User: The target is the YchJ-like middle NTF2-like domain-containing protein from Saccharobesus litoralis, and the chain used may be only one domain of it. The binder is a 75-residue minibinder.
Target sequence: MYKDKMLVSLSKNMKCPCHSGESYQACCQPFHDNDCHAPTPEKLMRSRYCAYALNKCQYIVDTLVAEQRQNNELSQIEEFAQSVSFKNLTILDTHQSELTQQFGFVTFKVVYQTPDKAFHWMQEKSRFQYTNEQWFYVDGLVTSNNKPIFLGRNESCLCGSTKKFKRCCG
Starting binder: QKYKELIEKALKDKKILRDLAELIASAFFLITGESVSELISYMTEEDFKETVKENKEFFAEFLEEGEKVLKERLQ

Predicted starting complex, target first:
């Protein structure tokens, strides 16, 4: 089928959407393909961001702690993932409980663009839980911009590329 | 035939390669109703060129299908 082969061909050589600097194949793809589990809270968070960007929404559900899965309908996750373009991910802080090693925290910032070309940011401090030799997302504290951000054509893009908006995300 | 020639030209000329990327994205949307523009945005021009080089026959056939679908819709 044309659709599946196009997607596989493009995905093979692309940079990982998580902005790690690695290829997708070397970064998040093994987690998405269930070849292995993300070994740290940061890598799980990157893989979940990447899943949103690639519309791999079952992975989002599968990496929630079990008690949260029934509260997170796949269709709602898919609707959000499809409604925006994810433009940047920046890791601001990570730490893990020294006493139990069962909880980890990642603070990160996401930049995304809506169809009207406006930029939005959100920042989250996410909590992760380690159980059954796997990390799961638990919850997070979110802050975000109140007003859409519209860039002029010659302003530096907010995606982190160092390009002008007109030559990047415009 | 014409798309095979276009692909060979695109592998030698960055301007044609950029046009090819847009044409592929347009054909994909026409055929499937979905966009691959975001996936392509995660690729450098060299990444995309390598992808085209690895899959010349597929991209040629894909563009031929896009043209066929377009002609059917214009009737």
């Amino acid at each position: 089928m044309y659709k599946d082969k196009m997607l596989v061909s493009l995905s093979k050589n692309m940079k990982c959407p998580c902005h790690s600097g690695e290829s997708y194949q070397a970064c998040c793809q093994p987690f998405h393909d269930n070849d292995c589990h993300a070994p740290t809270p940061e890598k799980l968070m990157r893989s979940r961001y990447c899943a949103y960007a690639l519309n791999k929404c079952q992975y989002i559900v599968d990496t929630l702690v079990a008690e949260q899965r029934q509260n997170n309908e796949l269709s709602q996750i898919e609707e959000f993932a499809q409604s925006v373009s994810f433009k940047n991910l920046t890791i601001l802080d990570t730490h893990q409980s020294e006493l139990t090693q069962q909880f980890g925290f990642v603070t990160f910032k996401v930049v995304y663009q809506t169809p009207d070309k406006a930029f939005h940011w959100m920042q989250e401090k996410s909590r992760f839980q380690y159980t059954n030799e796997q990390w799961f997302y638990v919850d997070g504290l979110v802050t975000s911009n109140n007003k859409p951000i519209f860039l002029g054509r010659n302003e530096s893009c907010l995606c982190g590329s160092t390009k002008k908006f007109k030559r990047c995300c415009g | 035939q014409k798309y095979k020639e276009l692909i060979e030209k695109a592998l030698k000329d960055k301007k044609i390669l950029r046009d090819l990327a847009e044409l592929i994205a347009s054909a994909f949307f026409l055929i499937t109703g979905e966009s691959v523009s975001e996936l392509i945005s995660y690729m450098t021009e060299e990444d995309f060129k390598e992808t085209v080089k690895e899959n010349k026959e597929f991209f040629a056939e894909f563009l031929e299908e896009g043209e066929k679908v377009l002609k059917e819709r214009l009737q």
Which part of the target does the binder meet?

Reply: Mostly the target's first stretch, Tyr2 to Pro17, joined by Tyr24, Ala53 to Asn55, and a patch around Ala81 and Val84 to Phe86. It mixes greasy side chains (Met6, Leu7, Leu10, Met14) with positively charged lysines (Lys3, Lys5, Lys12, Lys15). The binder covers it with helices 2 to 5 and the loops between them. The structures and the effects on binding discussed here all come from a computational model; they are plausible, but no experiment has checked them.

User: The first candidate carries L39M and N55D. In the parent sequence, Leu39 in helix 3 packs against the target's Leu10 and Met14, while Asn55, in the loop before helix 5, only grazes Lys5 and Ser9. What happens?

Reply: The pair is expected to help, so both substitutions enter the parent sequence. Met39 now reaches Leu10, Ser11, Met14 and Tyr24, and Asp55 forms a salt bridge with Lys5. The binder's Tyr42 moves from Met14 to Ala53 and Leu54, and Asp47 gives up its salt bridge with Lys15. A likely reason is that a negative charge suits Lys5 while methionine suits a greasy pocket, but this candidate alone can't divide the credit.

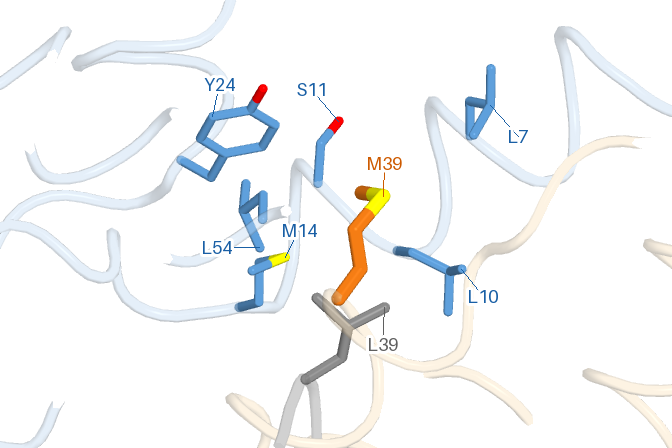
Close-up of L39M, with the old side chain in gray, the new one in orange and the target's Leu7, Leu10, Ser11, Met14, Tyr24 and Leu54 in blue. Throughout, dashed lines are the polar contacts of just the one model drawn; the text goes by what most predictions agree on, which may be fewer bonds.

User: Next come E54Q and E61Y. Glu54, in helix 4, hydrogen-bonds to the target's Asn13. Glu61, in helix 5, has only a light touch on Tyr2. Does this pair change much?

Reply: Hardly: computed binding stays about level, and the parent sequence is kept. Gln54 still hydrogen-bonds to Asn13, and Tyr61 now packs against Tyr2. Perhaps glutamine, being polar too, simply does glutamate's job here, while the added aromatic contact is worth little.

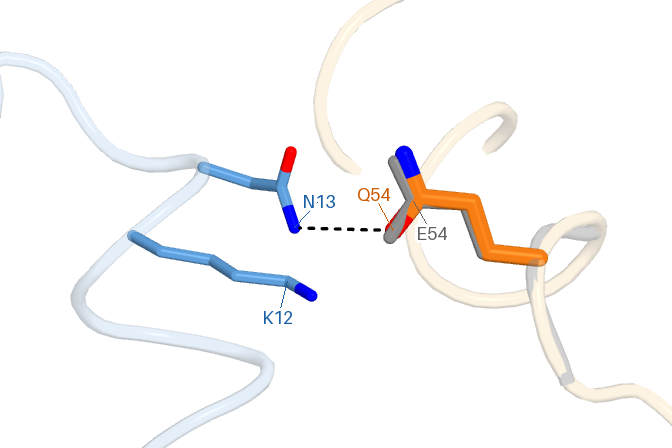
E54Q beside the target's Lys12 and Asn13.

User: What about D47E alone? Asp47 sits in helix 4 and brushes the target's Asn13 and Lys15.

Reply: Computed binding goes up, and Glu47 joins the parent sequence. The new side chain still makes only light contacts, with Asn13, Met14 and Lys15. Glutamate keeps the negative charge on a longer side chain, which may suit the neighborhood of Lys15, though contacts this slight don't really account for the gain.

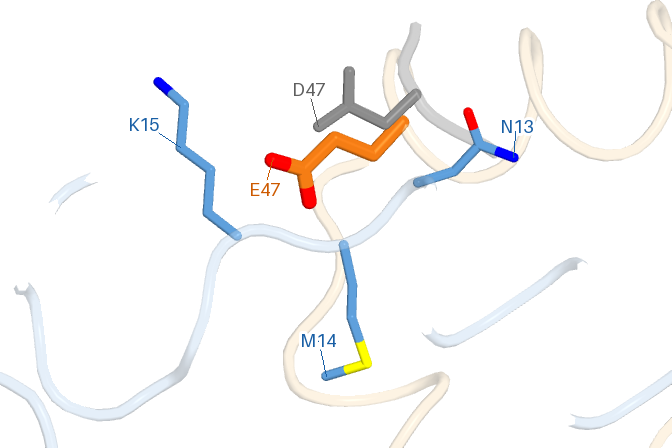
D47E near the target's Asn13, Met14 and Lys15.

User: Then S26K, in helix 2. Ser26 has no lasting contact with the target. Does a lysine there matter?

Reply: By the model, this candidate is about as likely to bind as the parent sequence, which stays as it is. Lys26 doesn't make a lasting contact either. The position probably lies too far from the target for its charge to count.

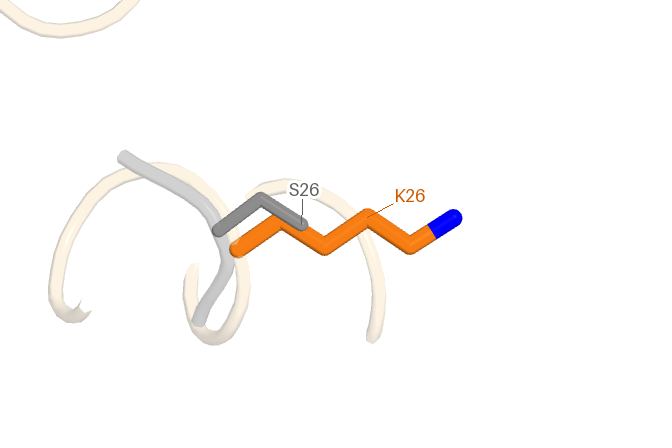
S26K in helix 2, with no target residue close enough to draw.

User: K14P is also in helix 2, and Lys14 likewise has no steady contact with the target. What does proline do?

Reply: Predicted affinity is essentially unchanged, so Lys14 remains. Pro14 meets nothing on the target, which fits a position outside the interface. Proline often disrupts helices, however, so a neutral binding prediction is no assurance that the fold tolerates it.

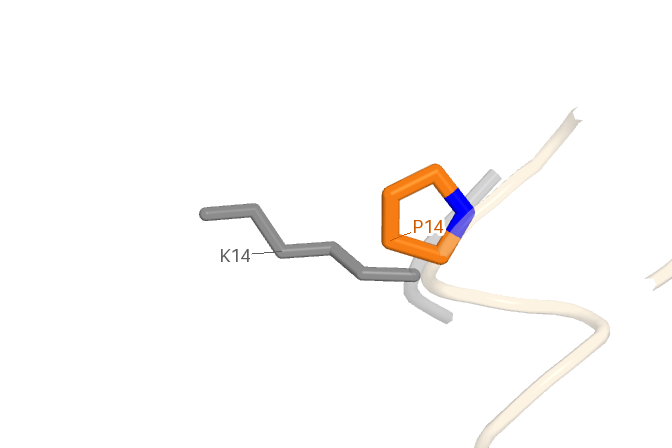
K14P in helix 2, with no target residue close enough to draw.

User: Now E54L with F62V. In the current parent sequence, Glu54 has a salt bridge with the target's Lys12 and a hydrogen bond to Asn13. Phe62, in helix 5, packs on Tyr2 and Met6.

Reply: Together they are expected to hurt, and neither is kept. Leu54 merely grazes Asn13, while Val62 still packs on Tyr2 and Met6. Nearby, the binder's Ile24 loses Met6 and Phe28 loses Leu7, although Phe28 and Ile31 both pick up Tyr2. A greasy leucine is probably a poor match for Lys12 and Asn13, and valine offers less surface than phenylalanine; the pair can't show which matters more.

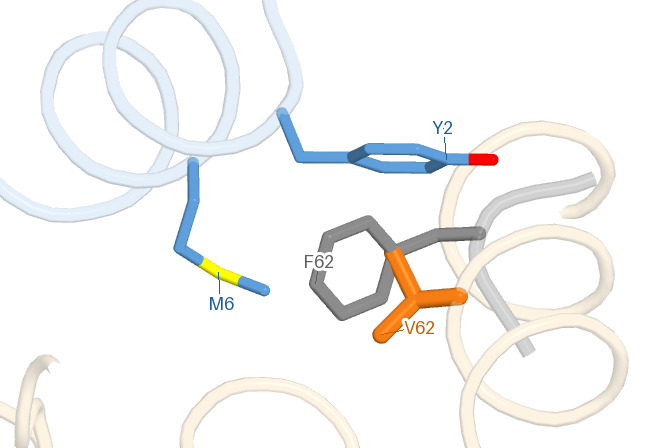
F62V against the target's Tyr2 and Met6.

User: Back to helix 5 with E61I. Glu61 makes just a light contact with Tyr2. Does a greasy side chain do more?

Reply: It makes no real difference to computed binding, and Glu61 stays. Ile61 does pack against Tyr2, as Tyr61 did earlier. Extra contact at this spot seems to add little, perhaps because it lies at the margin of the interface.

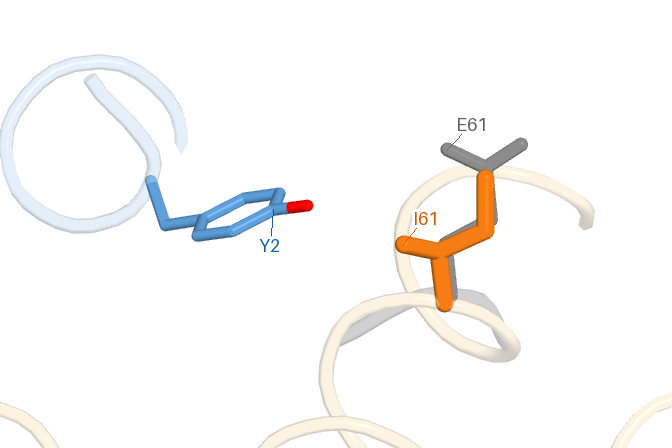
E61I beside the target's Tyr2.

User: The next candidate combines F28Y and Y42E. Phe28, in helix 2, packs on the target's Lys3, Met6 and Leu7. Tyr42, in helix 3, packs on Pro17 and Ala53, and its side chain hydrogen-bonds to the backbone of Phe86.

Reply: Predicted affinity decreases sharply, and the parent sequence stands. The model no longer places this binder reliably on the target, so there are no new contacts to read. Glutamate brings a charge and loses tyrosine's aromatic ring beside Pro17 and Ala53, which may well be costly. Tyr28 adds a polar group near Met6 and Leu7, and its share of the damage is unknown.

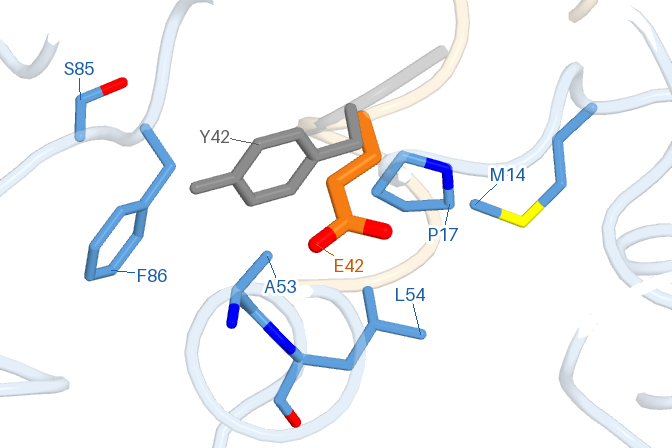
Y42E laid onto the earlier design's pose, near the target's Met14, Pro17, Ala53, Leu54, Ser85 and Phe86.

User: M39L puts leucine back at position 39 and changes nothing else. Met39 currently packs on Leu10, Ser11, Met14 and Tyr24. Is the methionine needed?

Reply: The model favors it: with Leu39 the binder is less likely to bind, so Met39 stays. Leu39 keeps Leu10, Met14 and Tyr24 but loses Ser11, and the binder's Val36 lets go of Leu10. Glu47, meanwhile, gains contacts with Asn13, Met14 and the backbone of Lys15, which evidently don't make up the difference. Methionine's longer, flexible side chain probably fills this greasy site better. Since this is a single substitution, it also suggests that Met39 contributed to the first candidate's gain.

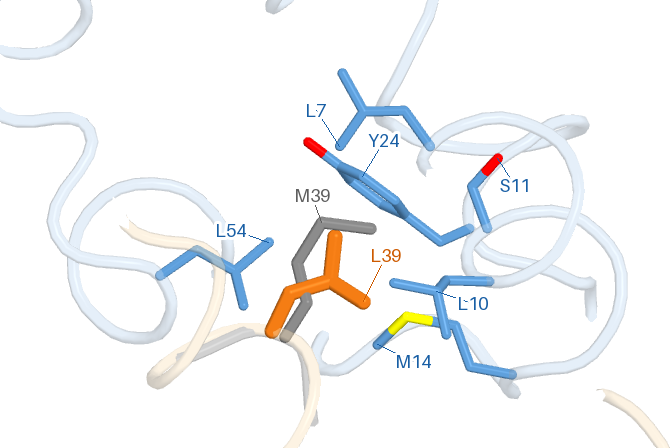
M39L among the target's Leu7, Leu10, Ser11, Met14, Tyr24 and Leu54.

User: Consider Y42L with M43I. Tyr42 has the contacts described before: Pro17, Ala53 and the hydrogen bond to Phe86's backbone. Met43, in the loop after helix 3, packs on Leu10, Asn13 and Met14.

Reply: This candidate is much less likely to bind, by the model, and both original residues remain. Leu42 still packs on Pro17 and Ala53 and adds Leu54, but its hydrogen bond is gone. Ile43 keeps only Met14. Leucine has no polar group to replace tyrosine's, and isoleucine is stiffer than methionine; either could matter, and the two aren't separated.

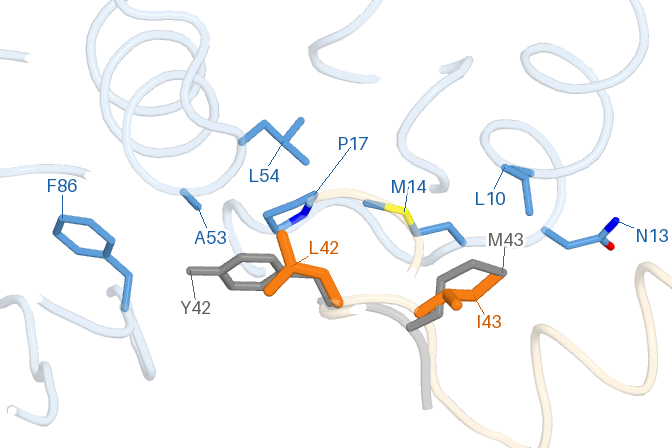
Y42L and M43I near the target's Leu10, Asn13, Met14, Pro17, Ala53, Leu54 and Phe86.

User: Three substitutions now: I16T, F29E and E38K. Ile16 and Phe29, both in helix 2, have no steady contact with the target. Glu38, in helix 3, packs on the target's Leu54 and Asn55.

Reply: The trio is expected to help, and all three pass into the parent sequence. Thr16 and Glu29 still make no steady contact, and Lys38 keeps Leu54 but loses Asn55. The contacts therefore don't explain the improvement, and no single substitution can claim it. At most, polar residues at 16 and 29 appear to cost nothing, since neither position meets the target.

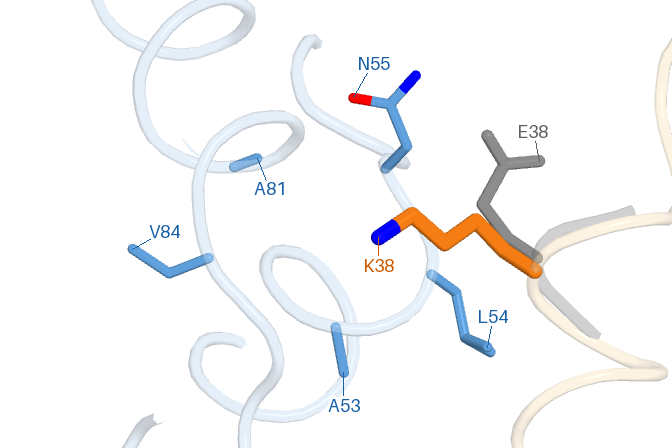
E38K near the target's Ala53, Leu54, Asn55, Ala81 and Val84.

User: Position 61 again, this time E61Q. Glu61 still touches Tyr2 only lightly. Does losing the charge matter?

Reply: Not noticeably: predicted affinity holds steady, and Glu61 is retained. Gln61 has the same light touch on Tyr2. Glutamine is close to glutamate in size and polarity, and the charge seems to do little here.

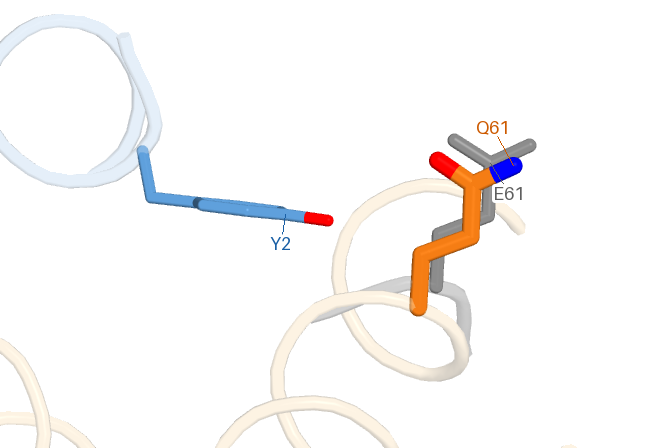
E61Q beside the target's Tyr2.

User: The next pair is E47D and F58I. Glu47 lightly touches Asn13, Met14 and Lys15. Phe58, in helix 5, packs on the target's Tyr2, Lys5 and Met6.

Reply: Computed binding goes down, so Glu47 and Phe58 stay. Asp47 only brushes Asn13, and Ile58 holds Lys5 and Met6 but loses Tyr2. Elsewhere, Asp55 trades its salt bridge with Lys5 for contacts with Ser9, and Glu54 loses its hydrogen bond to Asn13. Isoleucine lacks the aromatic ring that can face Tyr2, a plausible part of the loss, though the shorter Asp47 may share it.

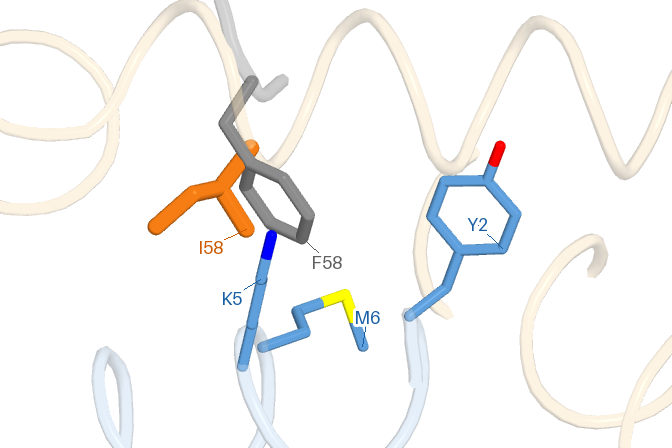
F58I against the target's Tyr2, Lys5 and Met6.

User: Does histidine do better there? This candidate has F58H with E54L. Phe58 packs on Tyr2, Lys5 and Met6, and Glu54 has its salt bridge with Lys12 and hydrogen bond to Asn13.

Reply: The combination is expected to hurt badly, and the parent sequence is unchanged. His58 packs on Tyr2 and Lys5, and its side chain hydrogen-bonds to Met6's backbone, but it no longer packs on Met6. Leu54 barely meets Asn13, and Asp55 again swaps Lys5 for Ser9. Histidine is aromatic but more polar than phenylalanine, so it may suit greasy Met6 less well; how much Leu54 adds to the loss isn't resolved.

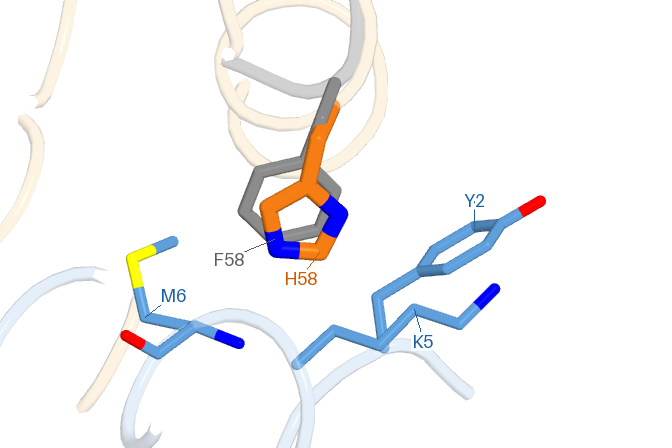
F58H against the target's Tyr2, Lys5 and Met6.

User: What of F28I, M39D and M43I together? Phe28 packs on Lys3, Met6 and Leu7; Met39 on Leu10, Ser11, Met14 and Tyr24; Met43 on Leu10, Asn13 and Met14.

Reply: Predicted affinity decreases by a wide margin, and none of the three is adopted. The model loses a dependable placement of the binder, so the new contacts can't be described. A charged aspartate among Leu10, Met14 and Tyr24 is an obvious suspect, but the other two substitutions also alter greasy contacts, and the blame can't be split.

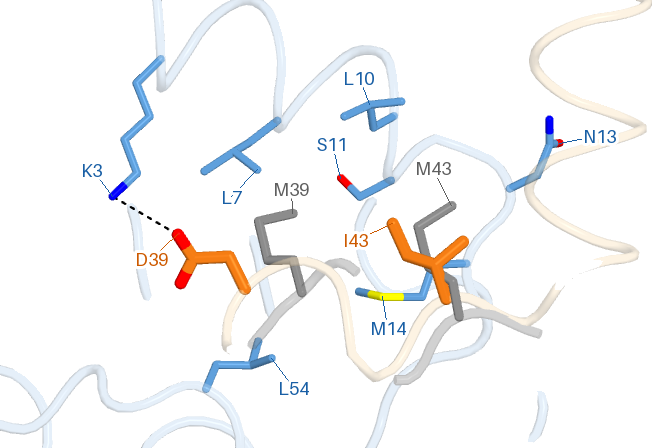
M39D and M43I near the target's Lys3, Leu7, Leu10, Ser11, Asn13, Met14 and Leu54.

User: Try E54D with E65Y. Glu54 pairs with Lys12 and hydrogen-bonds to Asn13, and Glu65, late in helix 5, packs on Tyr2.

Reply: The model sees next to no change, and the parent sequence is kept. Asp54 only grazes Asn13, while Tyr65 still packs on Tyr2. Glu54's polar contacts may thus be worth less than they look, unless Tyr65 quietly compensates.

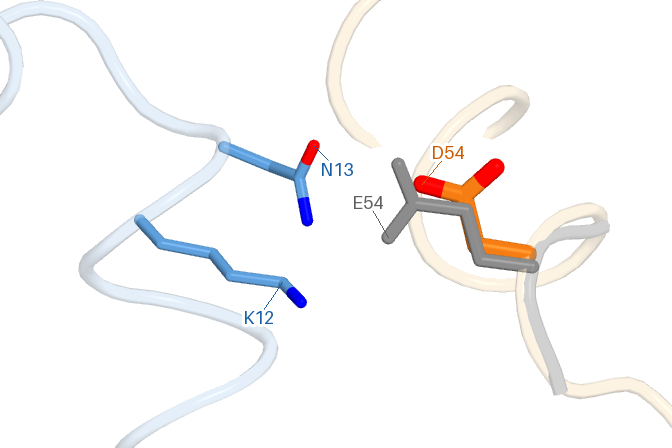
E54D beside the target's Lys12 and Asn13.

User: And E50R? Glu50, in helix 4, lightly touches Asn13.

Reply: Computed binding is practically the same, so Glu50 stays. Arg50 does gain hydrogen bonds to Asn13, one of them to its backbone, yet the prediction doesn't reward them. One guess is that a positive charge is not ideal near this lysine-rich stretch, which could offset the gain.

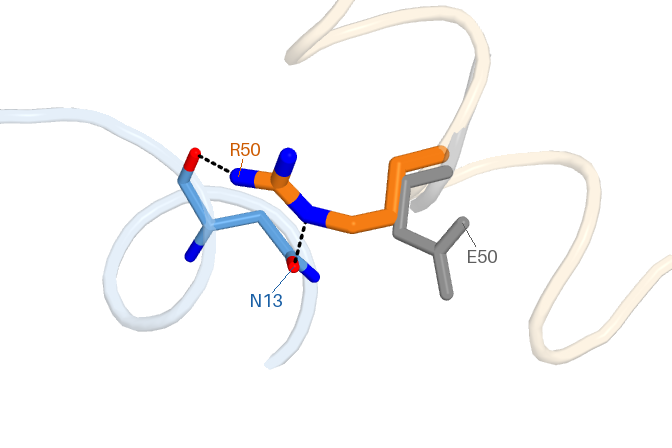
E50R beside the target's Asn13.

User: So which sequence comes out best overall?

Reply: The one with L39M, N55D, D47E, I16T, F29E and E38K, which by the model is far more likely to bind than the starting design.
Best design: QKYKELIEKALKDKKTLRDLAELIASAFELITGESVSKMISYMTEEEFKETVKEDKEFFAEFLEEGEKVLKERLQ

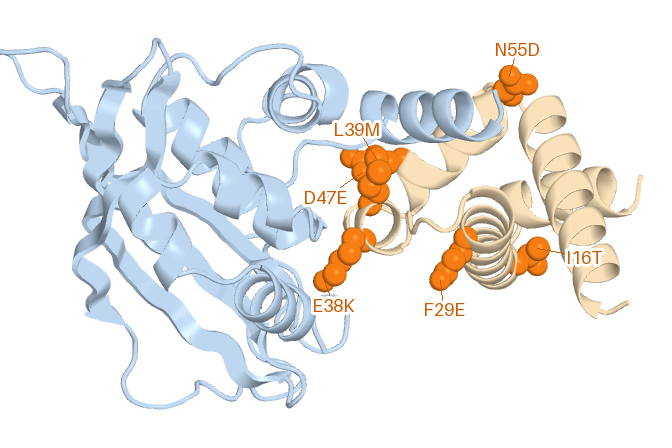
The whole complex, with the target in pale blue, the binder in pale orange and the side chains that differ from the start as orange spheres.

User: What does this target want from a binder?

Reply: The predictions favor a greasy, partly aromatic core with negative charges placed near the lysines. Position 39 wants methionine, which beats leucine in a direct swap, to sit among Leu10, Met14 and Tyr24; aspartate there was part of a severe failure. Position 42 favors tyrosine, which combines an aromatic ring with a hydrogen bond to Phe86's backbone; both candidates without it fall far behind, though each carried another substitution.

Phe28, Phe58 and Phe62 cover Tyr2, Met6 and their neighbors, and Met43 covers Leu10 and Met14. Every candidate that altered one of them did worse, always in combination, so keeping them is sensible rather than proven.

Among the charges, Glu47 is favored over aspartate by a single substitution. Asp55 pairs well with Lys5 but was never tested alone. Position 54 seems to accept glutamate, glutamine or aspartate, while leucine appears only in losing pairs. Lys38 arrived with a helpful trio, so its own value is open.

Positions 14, 26, 50 and 61 change little in the predictions, even when a substitution adds contacts. The things to avoid are charge in the greasy core, trimming the large side chains that fill it, and assuming that one more contact means tighter binding.